Scientist: The target is the DUF6471 domain-containing protein from Thiomonas.

Target sequence: MLRNERNPGSADGRQAIDWEREARRIIKSLMVRHDCSAKRLSLLLELQGIEIESRALSNRINRGTFSFAFFLQIARCLNVDKVDVRAISRQ

Starting nanobody: EVQLVESGGGLVRAGGSLRLSCAASLRNVDSDDAVMGWFRQDPGKEREFVAAILWRGSLTSYPDSVKGRFTISKDNARNAVYLQMNNLKPEDTAVYYCAVFAPRKGTGRSYIYWGQGTQVTVSS

Modelled complex:
């Protein structure tokens, strides 16, 4: 079967990391730690001049394809000083 | 109807402290999703964000200009929000406004509500 090369270079057969899911998980864990729903977060952002409706915000987070700039806006609103990227490799 | 009344403003020397209070009446809003805050305004300028706190939960947020010097807090039982201002500088001189951003019941739309403001003056 000669399809396009969906997995070229996967020589050792390891599963690829789902980076979009991991990005989503990081923001979601920060929101849970701060008891901050998407609705509450959208209001915090709006008070600071960043207009986004709560459903649009939730969808953008859930896709996991948000920009690093978007992540920084969220982290600042959540008063986050650092993010532990080692959690990506756990479990 | 939302009503917000600020108090605790006044004149203080640079390096001093003040504590602002805001008595809130949160009627006809979904207070579980409310964000309470403080803004300040110099004459002729737009209001500047100073501090925010979730009405449910403990999350706070500050701009760099006041971080480490100002602390927002709340007392849900008294329907009150506070701003502790330490190490005050002349550039902190402004009218300070209490604010609530919350969804209005029955509409699903969110509105910002303002108090009348309290003057803070920091002299050198």
């Amino acid at each position: 079967m000669l399809r396009n090369e969906r997995n070229p270079g996967s020589a050792d057969g390891r599963q690829a990391i789902d980076w979009e899911r991991e990005a989503r998980r990081i923001i979601k864990s920060l929101m849970v730690r701060h008891d901050c729903s998407a609705k509450r977060l959208s209001l915090l952002l709006e008070l600071q001049g960043i207009e986004i409706e709560s459903r649009a915000l939730s969808n953008r987070i859930n896709r996991g394809t948000f920009s690093f700039a978007f992540f920084l806006q969220i982290a600042r609103c959540l008063n986050v000083d650092k993010v532990d990227v080692r959690a990506i490799s756990r479990q | 109807e939302v009503q917000l009344v600020e108090s605790g403003g006044g004149l203080v020397r640079a390096g001093g402290s003040l504590r602002l209070s805001c008595a809130a009446s949160l009627r006809n809003v979904d207070s579980d999703d409310a964000v309470m805050g403080w803004f300040r305004q110099d004459p002729g300028k737009e209001r500047e964000f100073v501090a925010a706190i979730l009405w449910r939960g403990s999350l706070t947020s500050y701009p760099d200009s006041v971080k480490g010097r100002f602390t927002i807090s709340k007392d849900n039982a008294r329907n009150a929000v506070y701003l502790q201002m330490n190490n005050l500088k002349p550039e902190d001189t402004a009218v300070y406004y209490c604010a609530v951003f919350a969804p209005r019941k029955g509409t699903g739309r969110s509105y910002i509500y303002w108090g009348q403001g309290t003057q803070v003056t920091v002299s050198s």

Colleague: The structures and binding outcomes here are all computer predictions, not measurements.

Scientist: The first step is L to P at position 59 in CDR2, numbering sequentially along the chain. What happens?

Colleague: That is expected to hurt badly. The leucine rests against the target's H34, C36 and L78, while proline leaves no reliable binding pose. Its short ring probably cannot fill that space, and it also constrains the backbone.

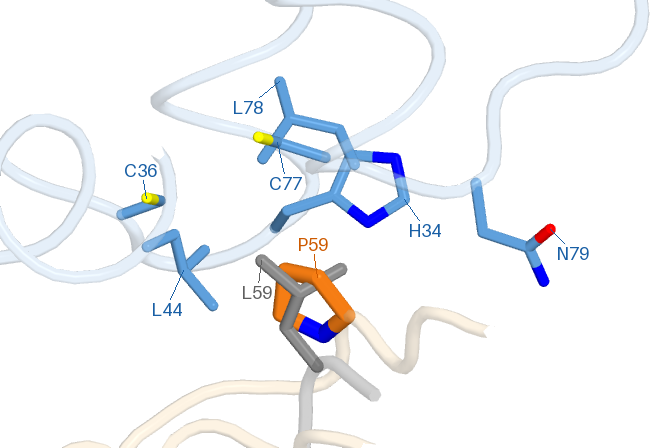
L to P at position 59 near target H34, C36 and L78, with the old side chain gray, the new one orange and target residues blue. Dashes in these pictures mark polar contacts in a single prediction; the text follows the consensus of the predictions, so the two can differ.

Scientist: What about A to V at position 52, also in CDR2?

Colleague: The mutation is predicted to be harmful. Alanine only grazes the target's L44 and L47, and with valine the complex becomes uncertain. There may be little room for more than a methyl group.

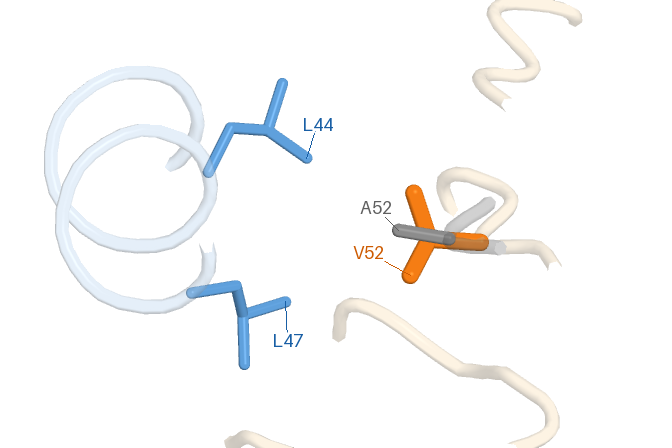
A to V at position 52, beside target L44 and L47.

Scientist: And L to W at position 59?

Colleague: Tryptophan is predicted to be very harmful. Leucine's fit against target H34, C36 and L78 gives way to no dependable pose. The double ring is largely hydrophobic too, but perhaps too bulky.

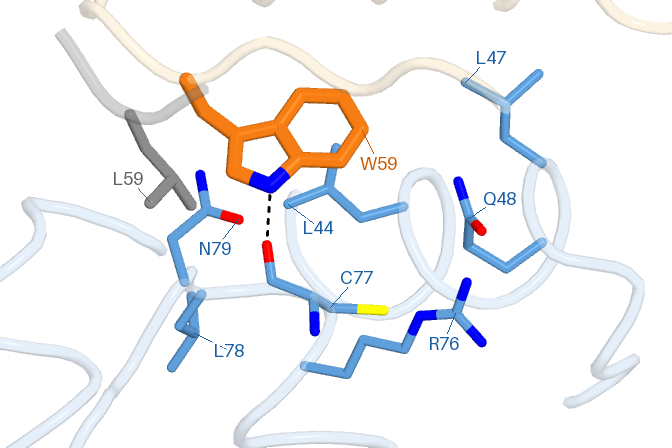
L to W at position 59, with target C77, L78 and N79.

Scientist: How does L to F at position 59 fare?

Colleague: It is expected to hurt, though less. Phenylalanine keeps the target's H34 and L78, loses C36, and reaches L44 and N79. Touching more residues need not mean fitting better, and leucine's shape seems to suit this patch. The starting sequence remains the working design.

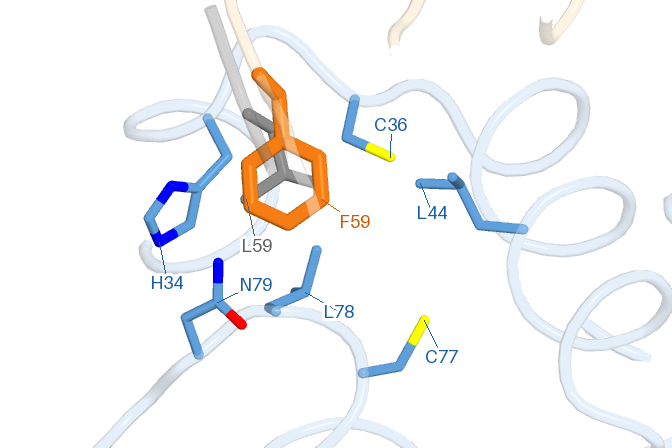
L to F at position 59, among target H34, C36, L44, L78 and N79.

Scientist: What does V to N at position 35, in CDR1, do?

Colleague: It is expected to hurt a great deal. Valine sits on three target leucines, L43, L44 and L47, whereas the asparagine variant has no convincing pose. An amide would probably give up water there without finding hydrogen-bond partners.

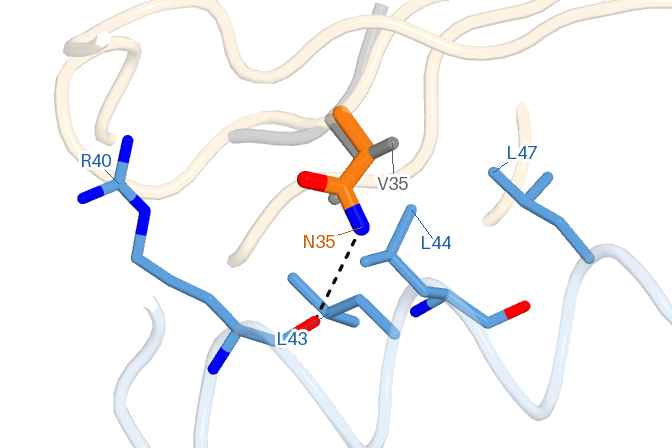
V to N at position 35, facing target L43, L44 and L47.

Scientist: Next is D to I at position 33, in the same loop.

Colleague: This is predicted to be helpful, and it becomes the working design. Aspartate lies against the target's K39 and forms salt bridges with both K39 and R40. Isoleucine gives up those bridges and presses against K39, R40 and L43. Lysine and arginine have long hydrocarbon stems, and covering these along with a leucine may be worth more than pairing charges in water.

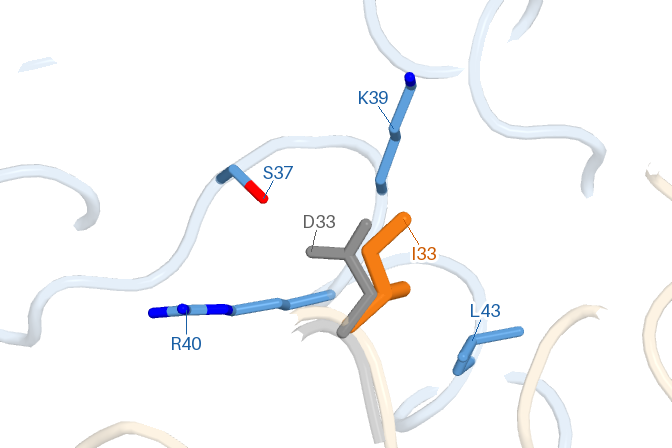
D to I at position 33, near target K39, R40 and L43.

Scientist: Then I to Q at position 33?

Colleague: Glutamine is expected to hurt, so isoleucine stays. It trades the packing on target K39, R40 and L43 for a hydrogen bond to S37. The binder's F49 gains contact with target L47, but its D32 loses a backbone hydrogen bond to R40 and its V35 leaves L44. The new polar contact apparently does not cover those losses.

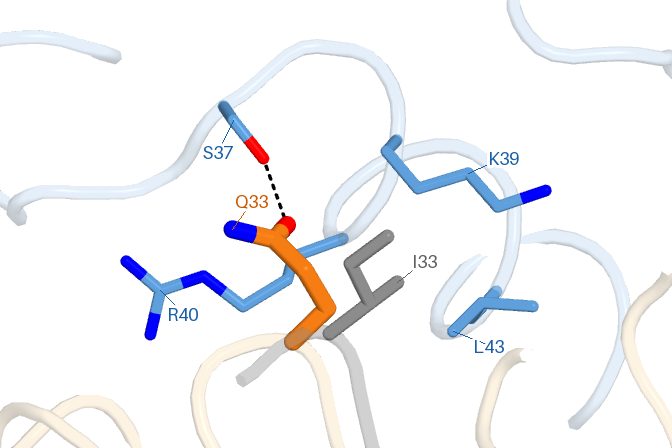
I to Q at position 33, with target S37, K39, R40 and L43.

Scientist: Suppose we combine V to D at position 35, T to H at position 60 in CDR2, and P to W at position 103 in CDR3.

Colleague: Together they are predicted to be very harmful, with no trustworthy pose. Beforehand, V35 lies on the target's leucines, T60 brushes its C77 and N79, and P103 skims its L43. A charge against leucines is a plausible cause, but the three effects cannot be separated.

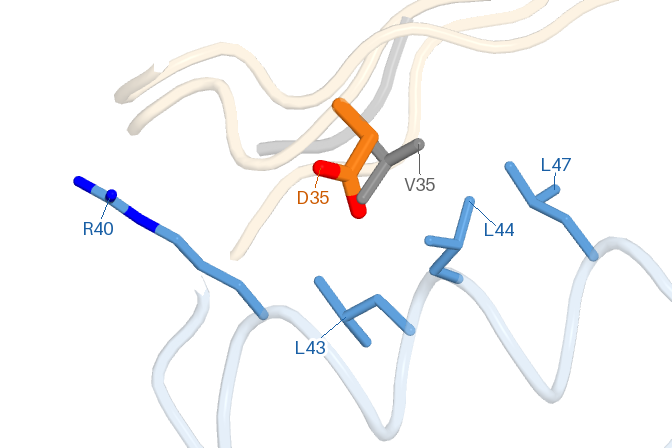
V to D at position 35, laid onto the earlier pose beside target L43, L44 and L47.

Scientist: What of I to D at position 112, in CDR3?

Colleague: We can expect it to hurt severely. Isoleucine leans on the target's L47, and with aspartate the pose is no longer clear. A carboxylate is likely a poor partner for that nonpolar surface.

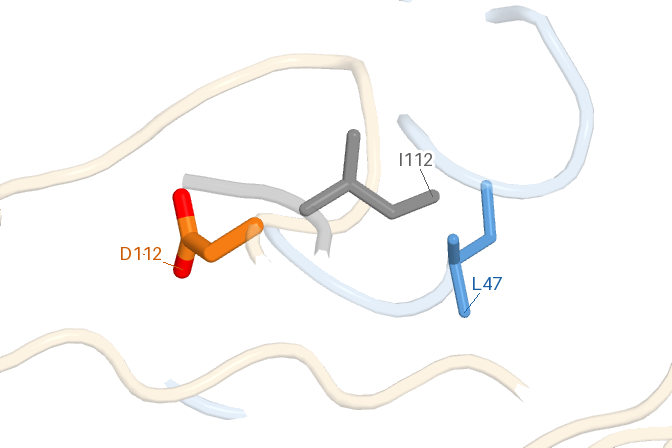
I to D at position 112, laid onto the earlier pose near target L47.

Scientist: And F to N at position 101, also in CDR3?

Colleague: That is expected to help, and the working design takes it on. Phenylalanine rests on the target's L43, E46 and L47. Asparagine still touches both leucines and adds hydrogen bonds to E46 and the backbone of L43. Unlike position 35, this spot seems to offer an amide the partners it needs.

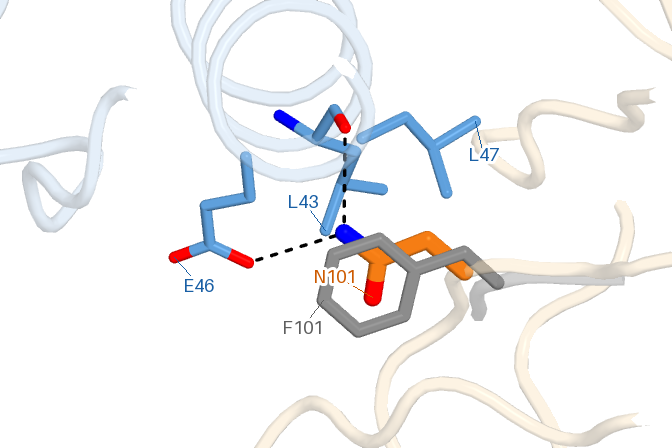
F to N at position 101, against target L43, E46 and L47.

Scientist: How about T to S at position 107, further along that loop?

Colleague: Small as it is, the mutation is predicted to be very harmful. Neither residue makes a lasting contact with the target, so the contacts do not explain this.

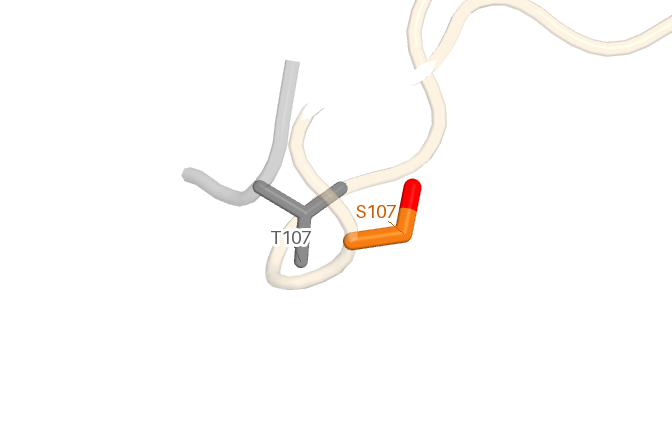
T to S at position 107, with the old binder laid onto the new pose and no target residue close enough to draw.

Scientist: What follows from P to V at position 103?

Colleague: It is expected to hurt greatly. Proline has only a glancing contact with target L43, yet valine leaves the pose unresolved. Proline's rigidity may help hold CDR3 in shape.

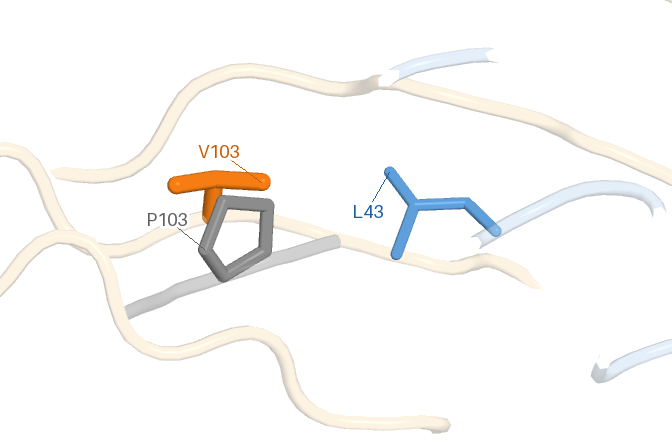
P to V at position 103, laid onto the earlier pose by target L43.

Scientist: Now take V to F at position 35, A to V at position 52, and S to V at position 61 in CDR2.

Colleague: The set is predicted to be highly harmful, and no credible pose emerges. The binder's S61 hydrogen-bonds to target Q48 and the backbone of C77, which valine's side chain cannot do. The other mutations add bulk near target L44 and L47. Valine at 52 is unfavorable alone, but each one's share here is unknown.

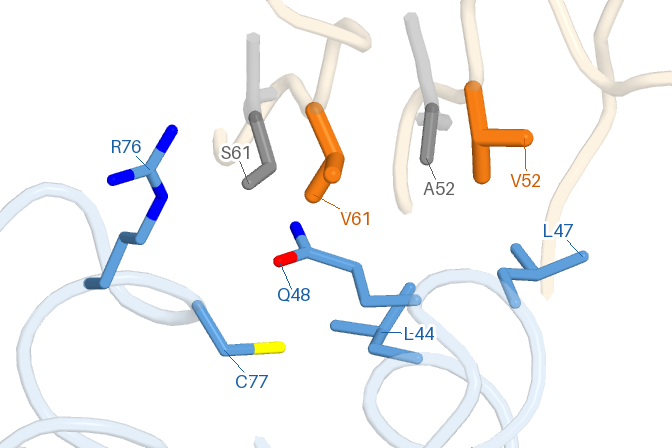
S to V at position 61 and A to V at position 52, with target L44, L47, Q48 and C77.

Scientist: What about S to L at position 31 in CDR1, with T to S at position 107 and G to R at position 108 in CDR3?

Colleague: This combination is expected to help, and all three enter the working design. Positions 31 and 107 have no persistent target contact before or after. Position 108 has none as glycine, but arginine lies against the target's R55. Arginines can stack despite their like charges, which might contribute. Still, no single mutation can take the credit, and serine at 107 is predicted to be very harmful alone, so context seems to matter.

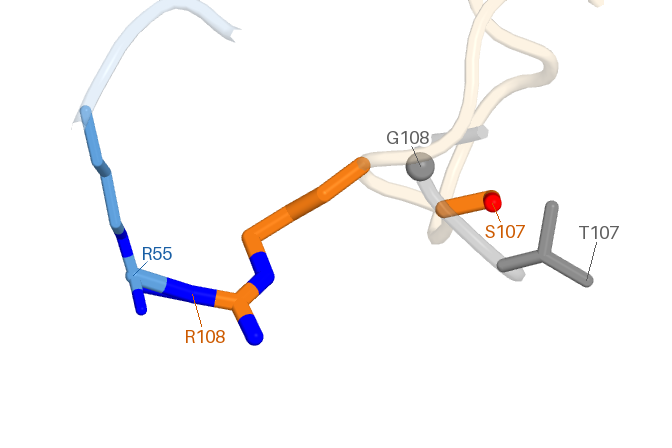
G to R at position 108 and T to S at position 107, with target R55.

Scientist: And A to Y at position 52?

Colleague: Tyrosine is expected to hurt badly. Where alanine just skims target L44 and L47, the ring presses on L44, Q48 and C77, and binder K67 gains a salt bridge to target D81. But the binder's S61 loses its hydrogen bond to Q48, and its R108 leaves R55. The bulk probably shifts the binder out of place.

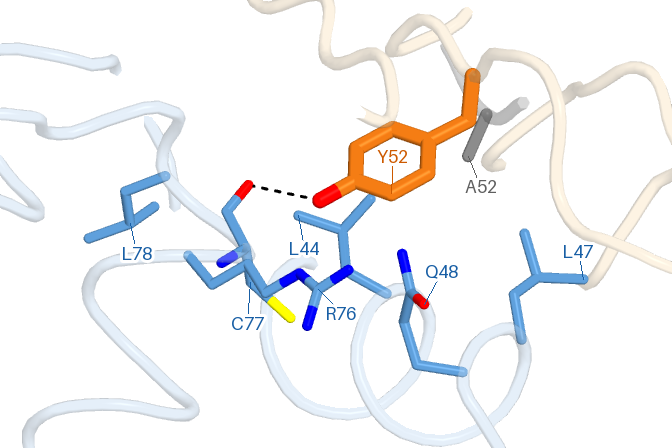
A to Y at position 52, among target L44, L47, Q48 and C77.

Scientist: What does I to L at position 33 give?

Colleague: It is predicted to be harmless, with no real gain, so isoleucine stays. Of the target's K39, R40 and L43, leucine keeps only K39, while binder K67 picks up a hydrogen bond to target N79. Either branched hydrophobic side chain seems acceptable.

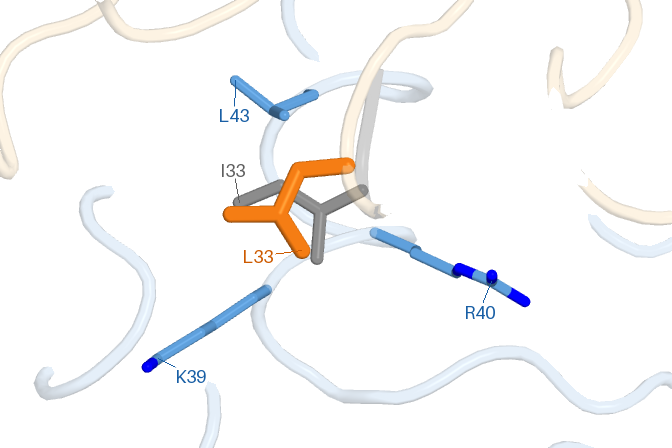
L in place of I at position 33, near target K39, R40 and L43.

Scientist: And A to I at position 52?

Colleague: That mutation is predicted to be harmful. Isoleucine makes firmer contact with target L44, and the binder's F49 and S61 gain contacts with target R76. However, S61 loses its hydrogen bond to Q48, and binder D64 loses its salt bridge to R76. As with valine and tyrosine, extra size seems to disturb the fit.

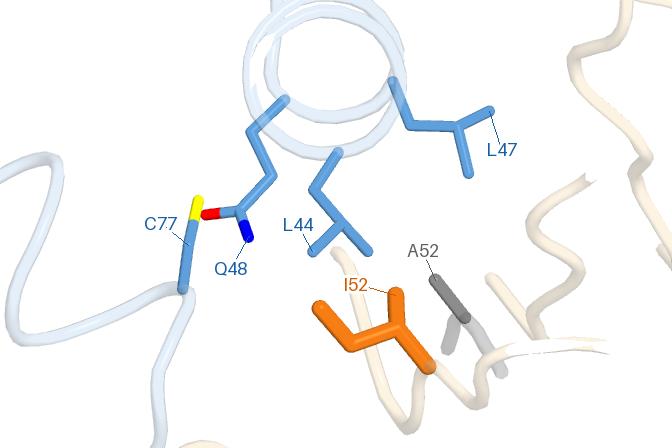
A to I at position 52, with target L44, L47, Q48 and C77.

Scientist: Which design comes out best overall?

Colleague: The one carrying L31, I33, N101, S107 and R108. It is predicted to bind far better than the start, with a confidently modelled interface.

Final nanobody: EVQLVESGGGLVRAGGSLRLSCAASLRNVDLDIAVMGWFRQDPGKEREFVAAILWRGSLTSYPDSVKGRFTISKDNARNAVYLQMNNLKPEDTAVYYCAVNAPRKGSRRSYIYWGQGTQVTVSS

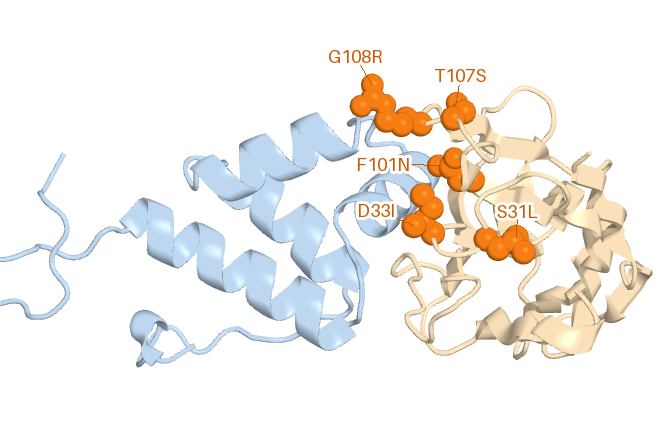
The final complex, with the target pale blue, the binder pale orange and side chains that differ from the start as orange spheres.

Scientist: So what does this target want from a binder?

Colleague: The predictions favor nonpolar cover for its helical L43, L44 and L47, supplied by the binder's V35, F39 and I112. They also favor leucine at 59 against target H34, C36 and L78, and isoleucine or leucine at 33 beside target K39.

Around that core, they favor polar groups with partners. The binder's N101 and S110 hydrogen-bond to target E46, S61 to Q48, and the backbones of D32 and R56 to R40, while D64 pairs with target R76. L31, S107 and R108 are supported only as a set.

The predictions argue against polar replacements at 35 or 112, enlarging A52, putting proline or aromatic rings at 59, and exchanging P103 for valine.